User: Which surface of SdhE, the FAD assembly factor from Hydrogenovibrio, does this nanobody cover?

Target: MYQLLTPTWQILTEELQRKALANACRRGNAETEVLLKPYVSQLKNEDERILFARLLEQEDQALFEWMMDEMQAPDEFRELIRNIRRHYLQVEGSF

Starting nanobody: QVQLVESGGGLVQAGGSLRLSCAASGRIFSSAAMGWFRQAPGKEREFVAVVSGDGSTTDYAHSVKGRFTISRDNAKNTVYLQMNSLKPEDTAVYYCAVLAIIPGRGLRDYWGQGTQVTVSS

Modelled complex:
Amino acid sequence: MYQLLTPTWQILTEELQRKALANACRRGNAETEVLLKPYVSQLKNEDERILFARLLEQEDQALFEWMMDEMQAPDEFRELIRNIRRHYLQVEGSF
Amino acid sequence: QVQLVESGGGLVQAGGSLRLSCAASGRIFSSAAMGWFRQAPGKEREFVAVVSGDGSTTDYAHSVKGRFTISRDNAKNTVYLQMNSLKPEDTAVYYCAVLAIIPGRGLRDYWGQGTQVTVSS
């Protein structure tokens, strides 16, 4: 988290950070966006938003592989990936 | 590859107004947050104003609230800073900034070259 922060990120309010993350989920890959974007509302504090931002720095192919099998994800992202998948299944299951 | 070009700076009397523009070119996504920072001689760069990618949410440094207004025109990839009721302490080089999260490259700030604003008493 420490070295990935920028001066602009550091001055954003919580609402502005969430909007930046939600917009960054639009990557030209509908499958990735559908999985990632709904989770932004679940990020409770800045540390979680920073970890999510670091996830968004990754290439689409890697993210897709990790969403299919969380054991392929680097250790730092594995729990986050698991939570994103669980949230997606809950949202889809409620309708 | 991102280029930011500021314009609209200059010399103005206290109480006057200026409008700064920052035109963004290259692969700047319309959803990126954009803002302004400033740096007076001998001081650290400080935050001035920021606007969300869709233009709907803004924030301002306390020292400029009520006097400065940030806006953006996504069709032109341009952010504006309307500066009213200018004071000598607003004298600084004003920098446009864009925050982007780019797959494969990470969280990035892009900066313009700056435009000088000088407010005479």
């Amino acid at each position: 988290m420490y070295q990935l922060l920028t001066p602009t990120w550091q001055i954003l309010t919580e609402e502005l950070q969430r909007k930046a993350l939600a917009n960054a989920c639009r990557r030209g890959n509908a499958e990735t966006e559908v999985l990632l974007k709904p989770y932004v509302s679940q990020l409770k504090n800045e540390d979680e938003r920073i970890l999510f931002a670091r996830l968004l720095e990754q290439e689409d192919q890697a993210l897709f592989e990790w969403m299919m099998d969380e054991m392929q994800a680097p250790d730092e992202f594995r729990e986050l990936i698991r939570n994103i998948r669980r949230h997606y299944l809950q949202v889809e299951g409620s309708f | 590859q991102v280029q930011l070009v500021e314009s609209g700076g200059g010399l103005v009397q206290a109480g006057g107004s200026l409008r700064l523009s920052c035109a963004a070119s290259g692969r700047i996504f319309s959803s990126a947050a954009m803002g302004w920072f400033r740096q007076a001689p001998g001081k650290e760069r400080e935050f001035v104003a920021v606007v969300s990618g869709d233009g709907s949410t803004t924030d301002y440094a306390h020292s400029v609230k009520g006097r400065f207004t940030i806006s953006r025109d996504n069709a032109k990839n341009t952010v504006y800073l309307q500066m009213n009721s200018l004071k000598p302490e607003d004298t600084a080089v004003y920098y446009c900034a864009v925050l982007a999260i780019i797959p494969g490259r990470g969280l990035r700030d892009y900066w313009g070259q700056g435009t000088q604003v000088t407010v005479s008493s």

Reply: It covers the target's N-terminal stretch around Thr6 to Leu12, the helical face from Glu15 to Ala24, and a patch around Leu56 and Glu57. Numbering is sequential along each chain, rather than by an antibody scheme. All structures and binding effects here are predictions from modelled interfaces, not measurements.

User: Binder Ser31, in CDR1, rests against target Asn23 and hydrogen-bonds to it through the backbone. I claim S31G improves predicted binding. Agree?

Reply: Agree, and it becomes the current lead. Gly31 keeps the backbone bond, and binder Ser30 gains one to Asn23. Glycine's flexibility may help the loop settle.

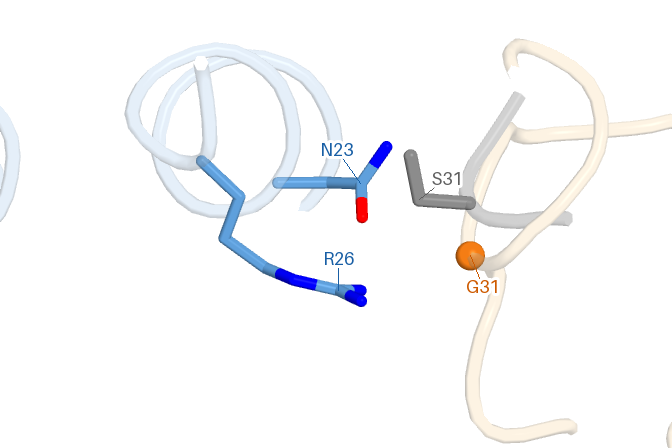
S31G near target Asn23 and Arg26, with the old side chain gray, the new one orange and target residues blue. The close-ups each come from a single predicted structure, whose polar contacts are dashed; a bond that most other predictions lack is treated as absent in the text.

User: Binder Thr57, in CDR2, hydrogen-bonds to target Glu15 and Lys19 and lies against both and Leu16. Summarise the effect of T57R.

Reply: Greatly reduced predicted binding, with no reliable pose. Arginine may be too long here, and its charge could repel Lys19.

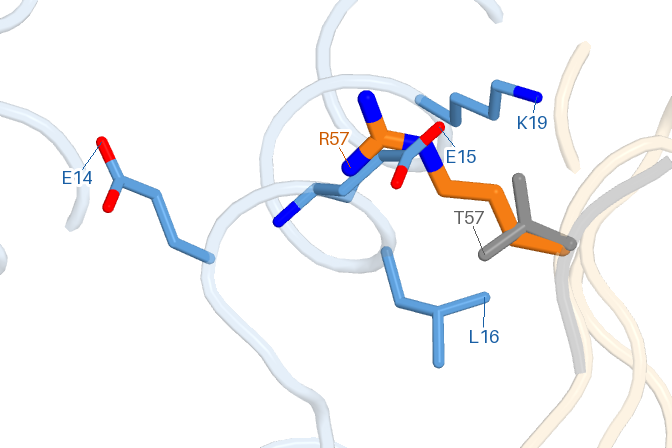
T57R laid onto the earlier pose, near target Glu15, Leu16 and Lys19.

User: Binder Ser30 bonds to target Asn23, Leu99 contacts Thr8 and Trp9, Ile102 grazes Glu57, and Pro103 meets Arg27. Do S30Y, L99V, I102L and P103F together strengthen the grip?

Reply: They weaken it in the prediction. Tyr30's backbone bonds to target Arg26 instead, and Leu102 reaches Ala24 and Leu56. However, Val99 loses Trp9, Phe103 finds no stable partner, and binder Gly31 loses its bond. These losses may outweigh the gains, but no single edit can be blamed.

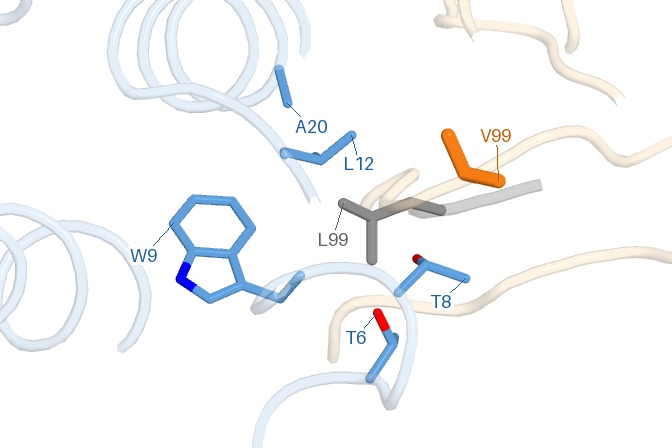
L99V near target Thr6, Thr8, Trp9 and Leu12.

User: Binder Leu107, in CDR3, nestles against target Leu5, Thr6 and Trp9, with a backbone bond to Glu57. Is L107M a better binder?

Reply: Yes, it is predicted to be far better, and becomes the current lead. The contacts are unchanged, so they don't explain the gain. Flexible, unbranched methionine may fit this largely hydrophobic patch more snugly.

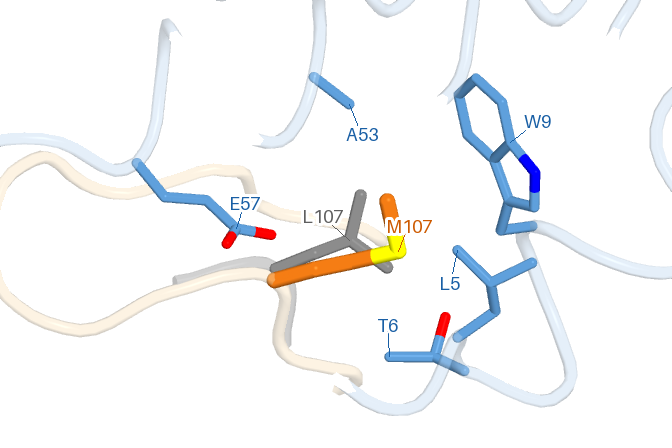
L107M near target Leu5, Thr6, Trp9 and Glu57.

User: What does T57K do, replacing the threonine against target Glu15, Leu16 and Lys19?

Reply: Predicted binding falls sharply, and no dependable pose emerges. As with arginine, a long positive side chain seems unwelcome beside Lys19, even with Glu15 nearby.

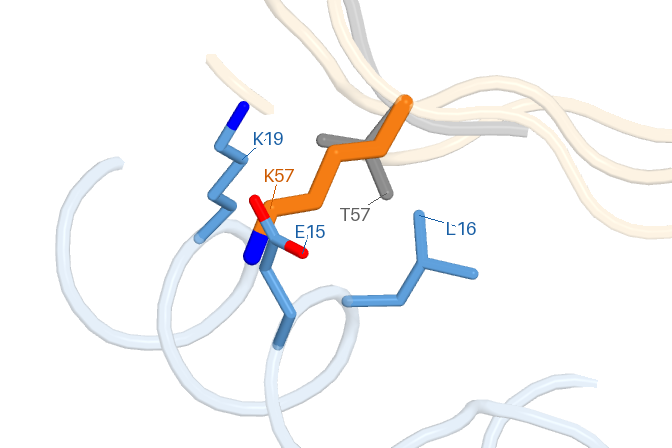
T57K laid onto the earlier pose, near target Glu15, Leu16 and Lys19.

User: Binder Asp54 salt-bridges target Lys19, and Ser56 hydrogen-bonds to it. Binder Arg108 brushes target Thr6, while Asp109 hydrogen-bonds to Thr6 and Thr8. Do D54N, S56T, R108V and D109S tighten or loosen the grip?

Reply: They loosen it greatly in the model, leaving the pose uncertain. Removing both aspartates plausibly undermines separate polar anchors, though this mutant cannot separate the effects.

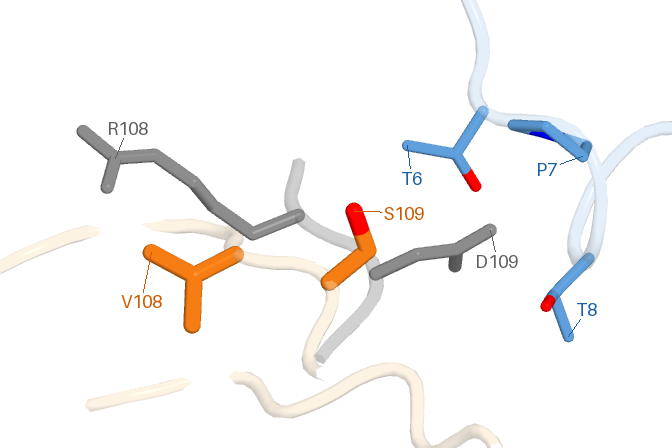
D109S and R108V laid onto the earlier pose, near target Thr6, Pro7 and Thr8.

User: Binder Ile101 sits on target Ala24 and Leu56, Arg105 and Gly106 skim Glu57, and Asp109 holds Thr6 and Thr8. I claim I101Y, R105Y, G106S and D109S together improve predicted binding.

Reply: Disagree; the prediction is far worse, without a trustworthy pose. Losing Asp109 is again a suspect, but the tyrosines could also crowd CDR3.

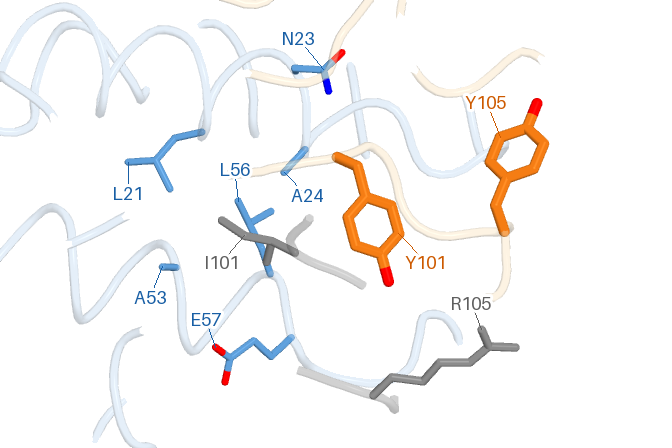
I101Y and R105Y laid onto the earlier pose, near target Ala24, Leu56 and Glu57.

User: Summarise D109H alone. The aspartate bonds to the side chains of target Thr6 and Thr8, and to Thr8's backbone.

Reply: Much weaker predicted binding, with no settled pose. This isolates position 109. A compact carboxylate can accept hydrogen bonds from neighbouring hydroxyls and backbone, an arrangement histidine's ring probably cannot reproduce.

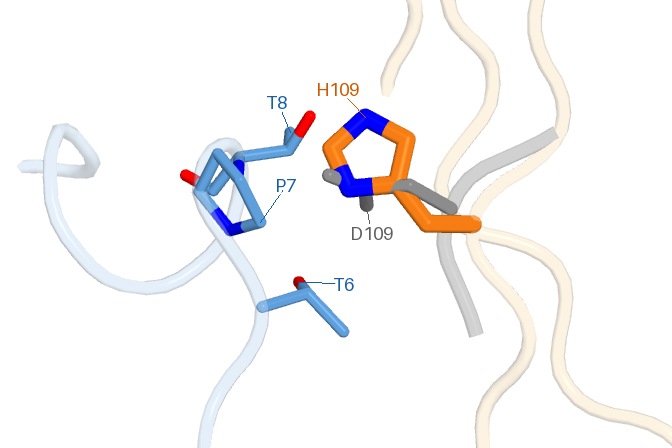
D109H laid onto the earlier pose, near target Thr6, Pro7 and Thr8.

User: Binder Met107 lies against target Leu5, Thr6 and Trp9. Does M107F strengthen or weaken the hold?

Reply: It weakens the modelled hold. Phe107 keeps Leu5 and the backbone bond to Glu57, but trades Thr6 and Trp9 for Ala24, Ala53 and Glu57. Binder Ile101 also loses target Leu56. The rigid ring seems to fit elsewhere, at its neighbour's expense.

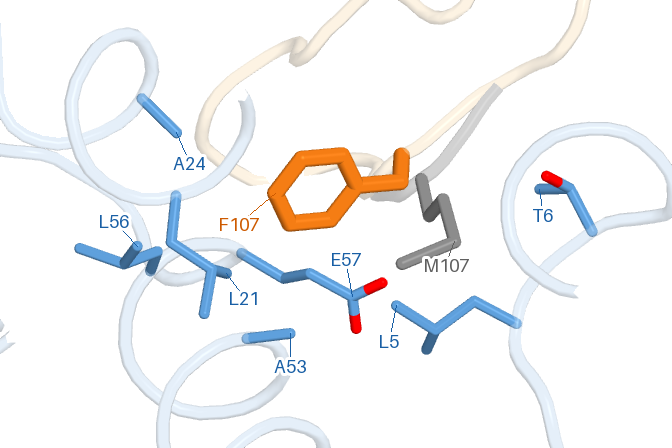
M107F near target Leu5, Thr6, Ala24, Ala53 and Glu57.

User: Binder Ser56 hydrogen-bonds to target Lys19. I say S56T alone is a better binder. Agree?

Reply: Disagree; predicted binding is about equal, so the current lead stays. Threonine's hydroxyl keeps the bond. This suggests S56T was not the main problem in the earlier combination.

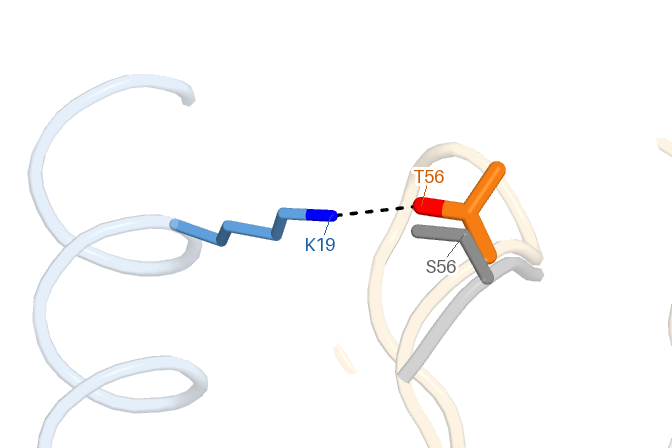
S56T near target Lys19.

User: Binder Gly31 bonds to target Asn23 through its backbone. What follows from G31N?

Reply: Essentially unaltered predicted binding, and the edit is not kept. The backbone bond persists. Asparagine, like glycine, tolerates unusual backbone angles, which may explain the tie.

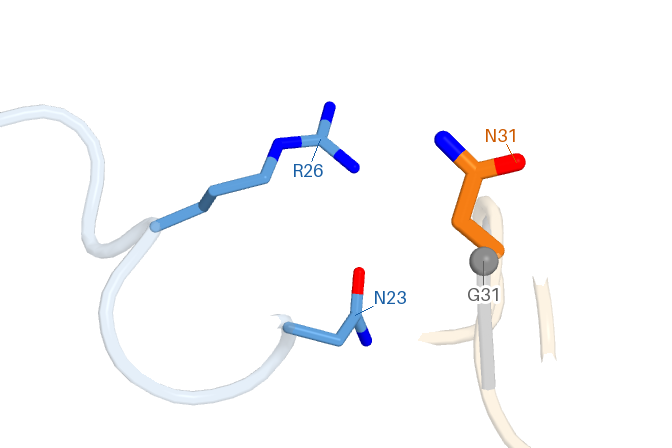
G31N near target Asn23 and Arg26.

User: Does T57V help or hurt, given the threonine's hydrogen bonds to target Glu15 and Lys19?

Reply: Neither; the computed grip is about the same, and threonine stays. Valine loses those bonds but still fits against Glu15, Leu16 and Lys19. Considering arginine and lysine too, compact shape appears to matter more than the hydroxyl.

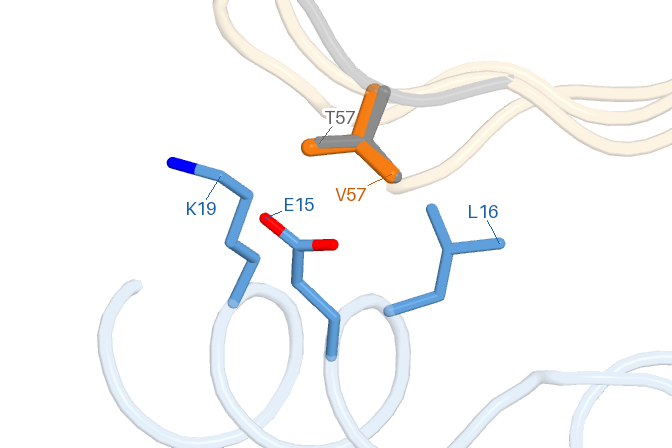
T57V near target Glu15, Leu16 and Lys19.

User: Binder Ala97 only grazes target Thr8. I claim A97Q improves the prediction.

Reply: Disagree; it is predicted to bind worse. Gln97 presses on Thr8, but binder Asp109 loses its bond to target Thr6, and binder Val50 loses target Ile11. The added bulk probably disturbs neighbouring contacts.

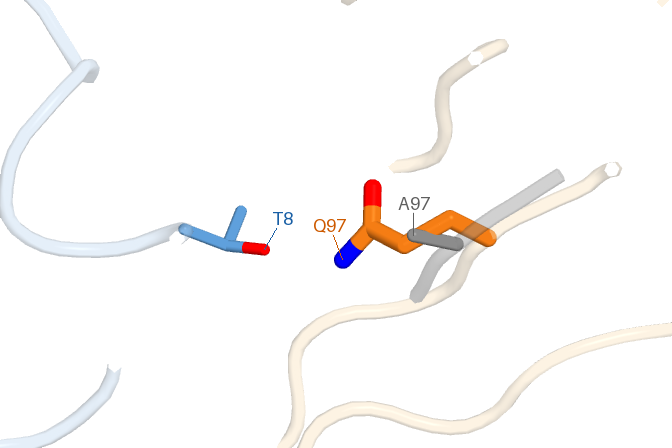
A97Q near target Thr8.

User: Binder Ala32 brushes target Asn23, Ala33 and Met34 have no lasting target contact, and Arg105 skims Glu57. Summarise A32N, A33V, M34A and R105V together.

Reply: Enhanced predicted binding, and all four enter the current lead. Asn32 hydrogen-bonds to target Asn23, Val33 meets Ala20, and binder Leu99 adds target Thr6. Ala34 still has no steady contact, and Val105 only grazes Gln3 and Glu57. The new CDR1 contacts plausibly help, but no edit is isolated.

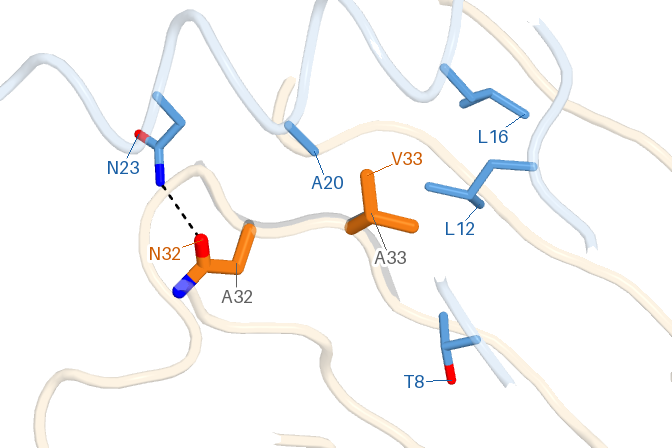
A33V and A32N near target Leu16, Ala20 and Asn23.

User: Binder Val33 rests on target Ala20. Does V33Y firm up or weaken the grip?

Reply: It weakens the predicted grip greatly. Tyr33 touches target Leu12, Leu16, Lys19 and Ala20, and bonds to Leu16's backbone. Yet binder Asp54 loses its salt bridge to Lys19, and binder Thr57 loses target Glu15. The ring apparently gains contacts by displacing CDR2.

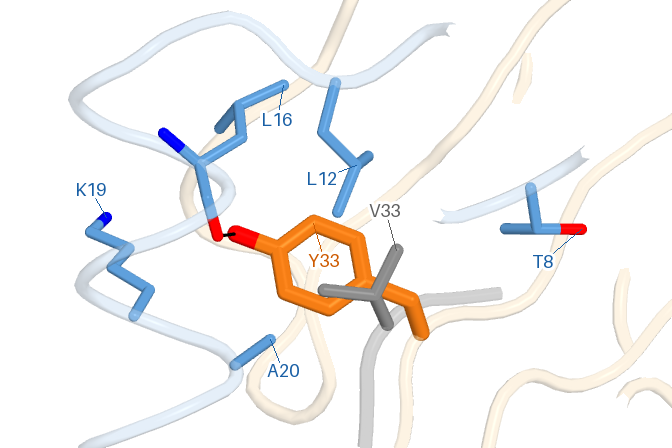
V33Y near target Leu12, Leu16, Lys19 and Ala20.

User: Binder Val33 touches target Ala20; Leu99 touches Thr6, Thr8 and Trp9; Ile101 touches Ala24, Leu56 and Glu57; and Asp109 bonds to Thr6 and Thr8. Are V33P, L99I, I101M and D109P together an improvement?

Reply: No, predicted binding is far worse. Pro33 and Met101 keep the same partners, but Ile99 trades Thr6 and Trp9 for Leu12, and Pro109 loses the hydrogen bonds. That last loss fits the D109H result, although the other edits may contribute.

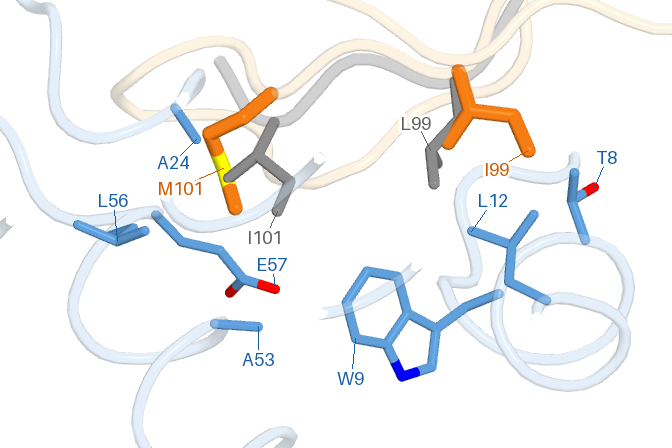
I101M and L99I near target Thr8, Trp9, Leu12, Ala24 and Leu56.

User: Binder Gly31 and Asn32 bond to target Asn23, Ala97 grazes Thr8, and Ile101 covers Ala24, Leu56 and Glu57. Summarise G31N, N32M, A97Y and I101W together.

Reply: Greatly reduced predicted binding. Asn31 keeps the backbone bond, Trp101 keeps the same partners, and Tyr97 bonds to Thr8. But Met32 loses Asn23, and binder Val33 and Val50 lose target Ala20 and Ile11, respectively. Bulky rings may shift the fit, though the blame cannot be apportioned.

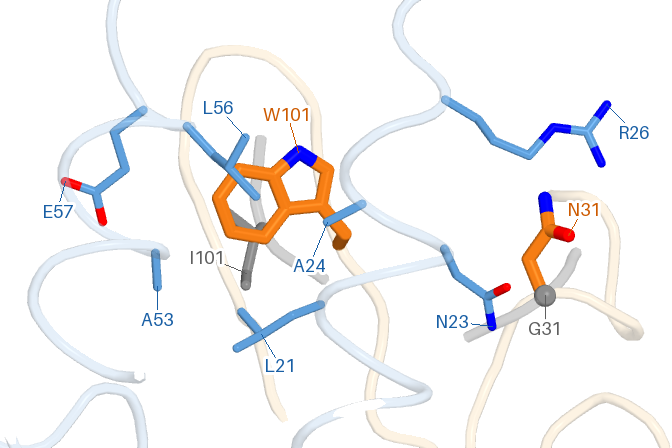
I101W and G31N near target Asn23, Ala24, Leu56 and Glu57.

User: Which design is best overall?

Reply: The one carrying S31G, A32N, A33V, M34A, R105V and L107M. It is predicted to bind far better than the start, with a confidently modelled interface.

Final nanobody: QVQLVESGGGLVQAGGSLRLSCAASGRIFSGNVAGWFRQAPGKEREFVAVVSGDGSTTDYAHSVKGRFTISRDNAKNTVYLQMNSLKPEDTAVYYCAVLAIIPGVGMRDYWGQGTQVTVSS

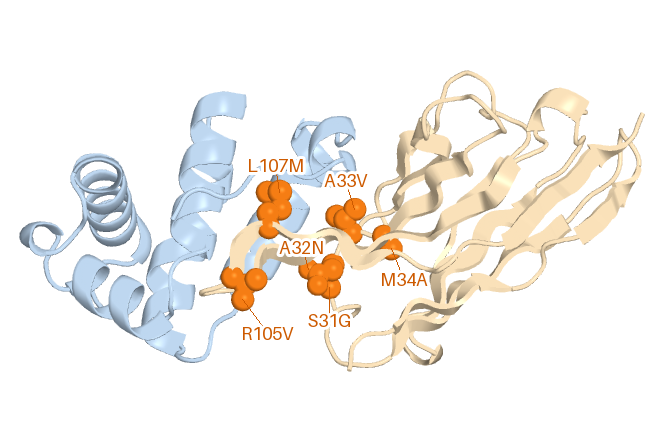
The final complex, with the target pale blue, the binder pale orange and side chains that differ from the start as orange spheres.

User: What does this target want from a binder?

Reply: The predictions favor aspartate at binder position 109 for target Thr6 and Thr8, and flexible, hydrophobic methionine at 107 against Leu5, Thr6 and Trp9. Around target Lys19, they favor compact threonine or valine at 57, with Asp54's salt bridge and a hydroxyl at 56 retained. Glycine or asparagine suits 31. Asn32 facing target Asn23 and Val33 facing Ala20 are supported only as part of a group.

The best design also keeps binder Leu99 on target Trp9, Ile101 on Ala24 and Leu56, and Phe37, Phe47 and Val50 around Ile11, though none is tested alone.

The predictions argue against replacing Asp109, long positive side chains at 57, bulk at 97, and aromatic rings at 33 or 107. Added contacts tend not to pay when they displace existing ones.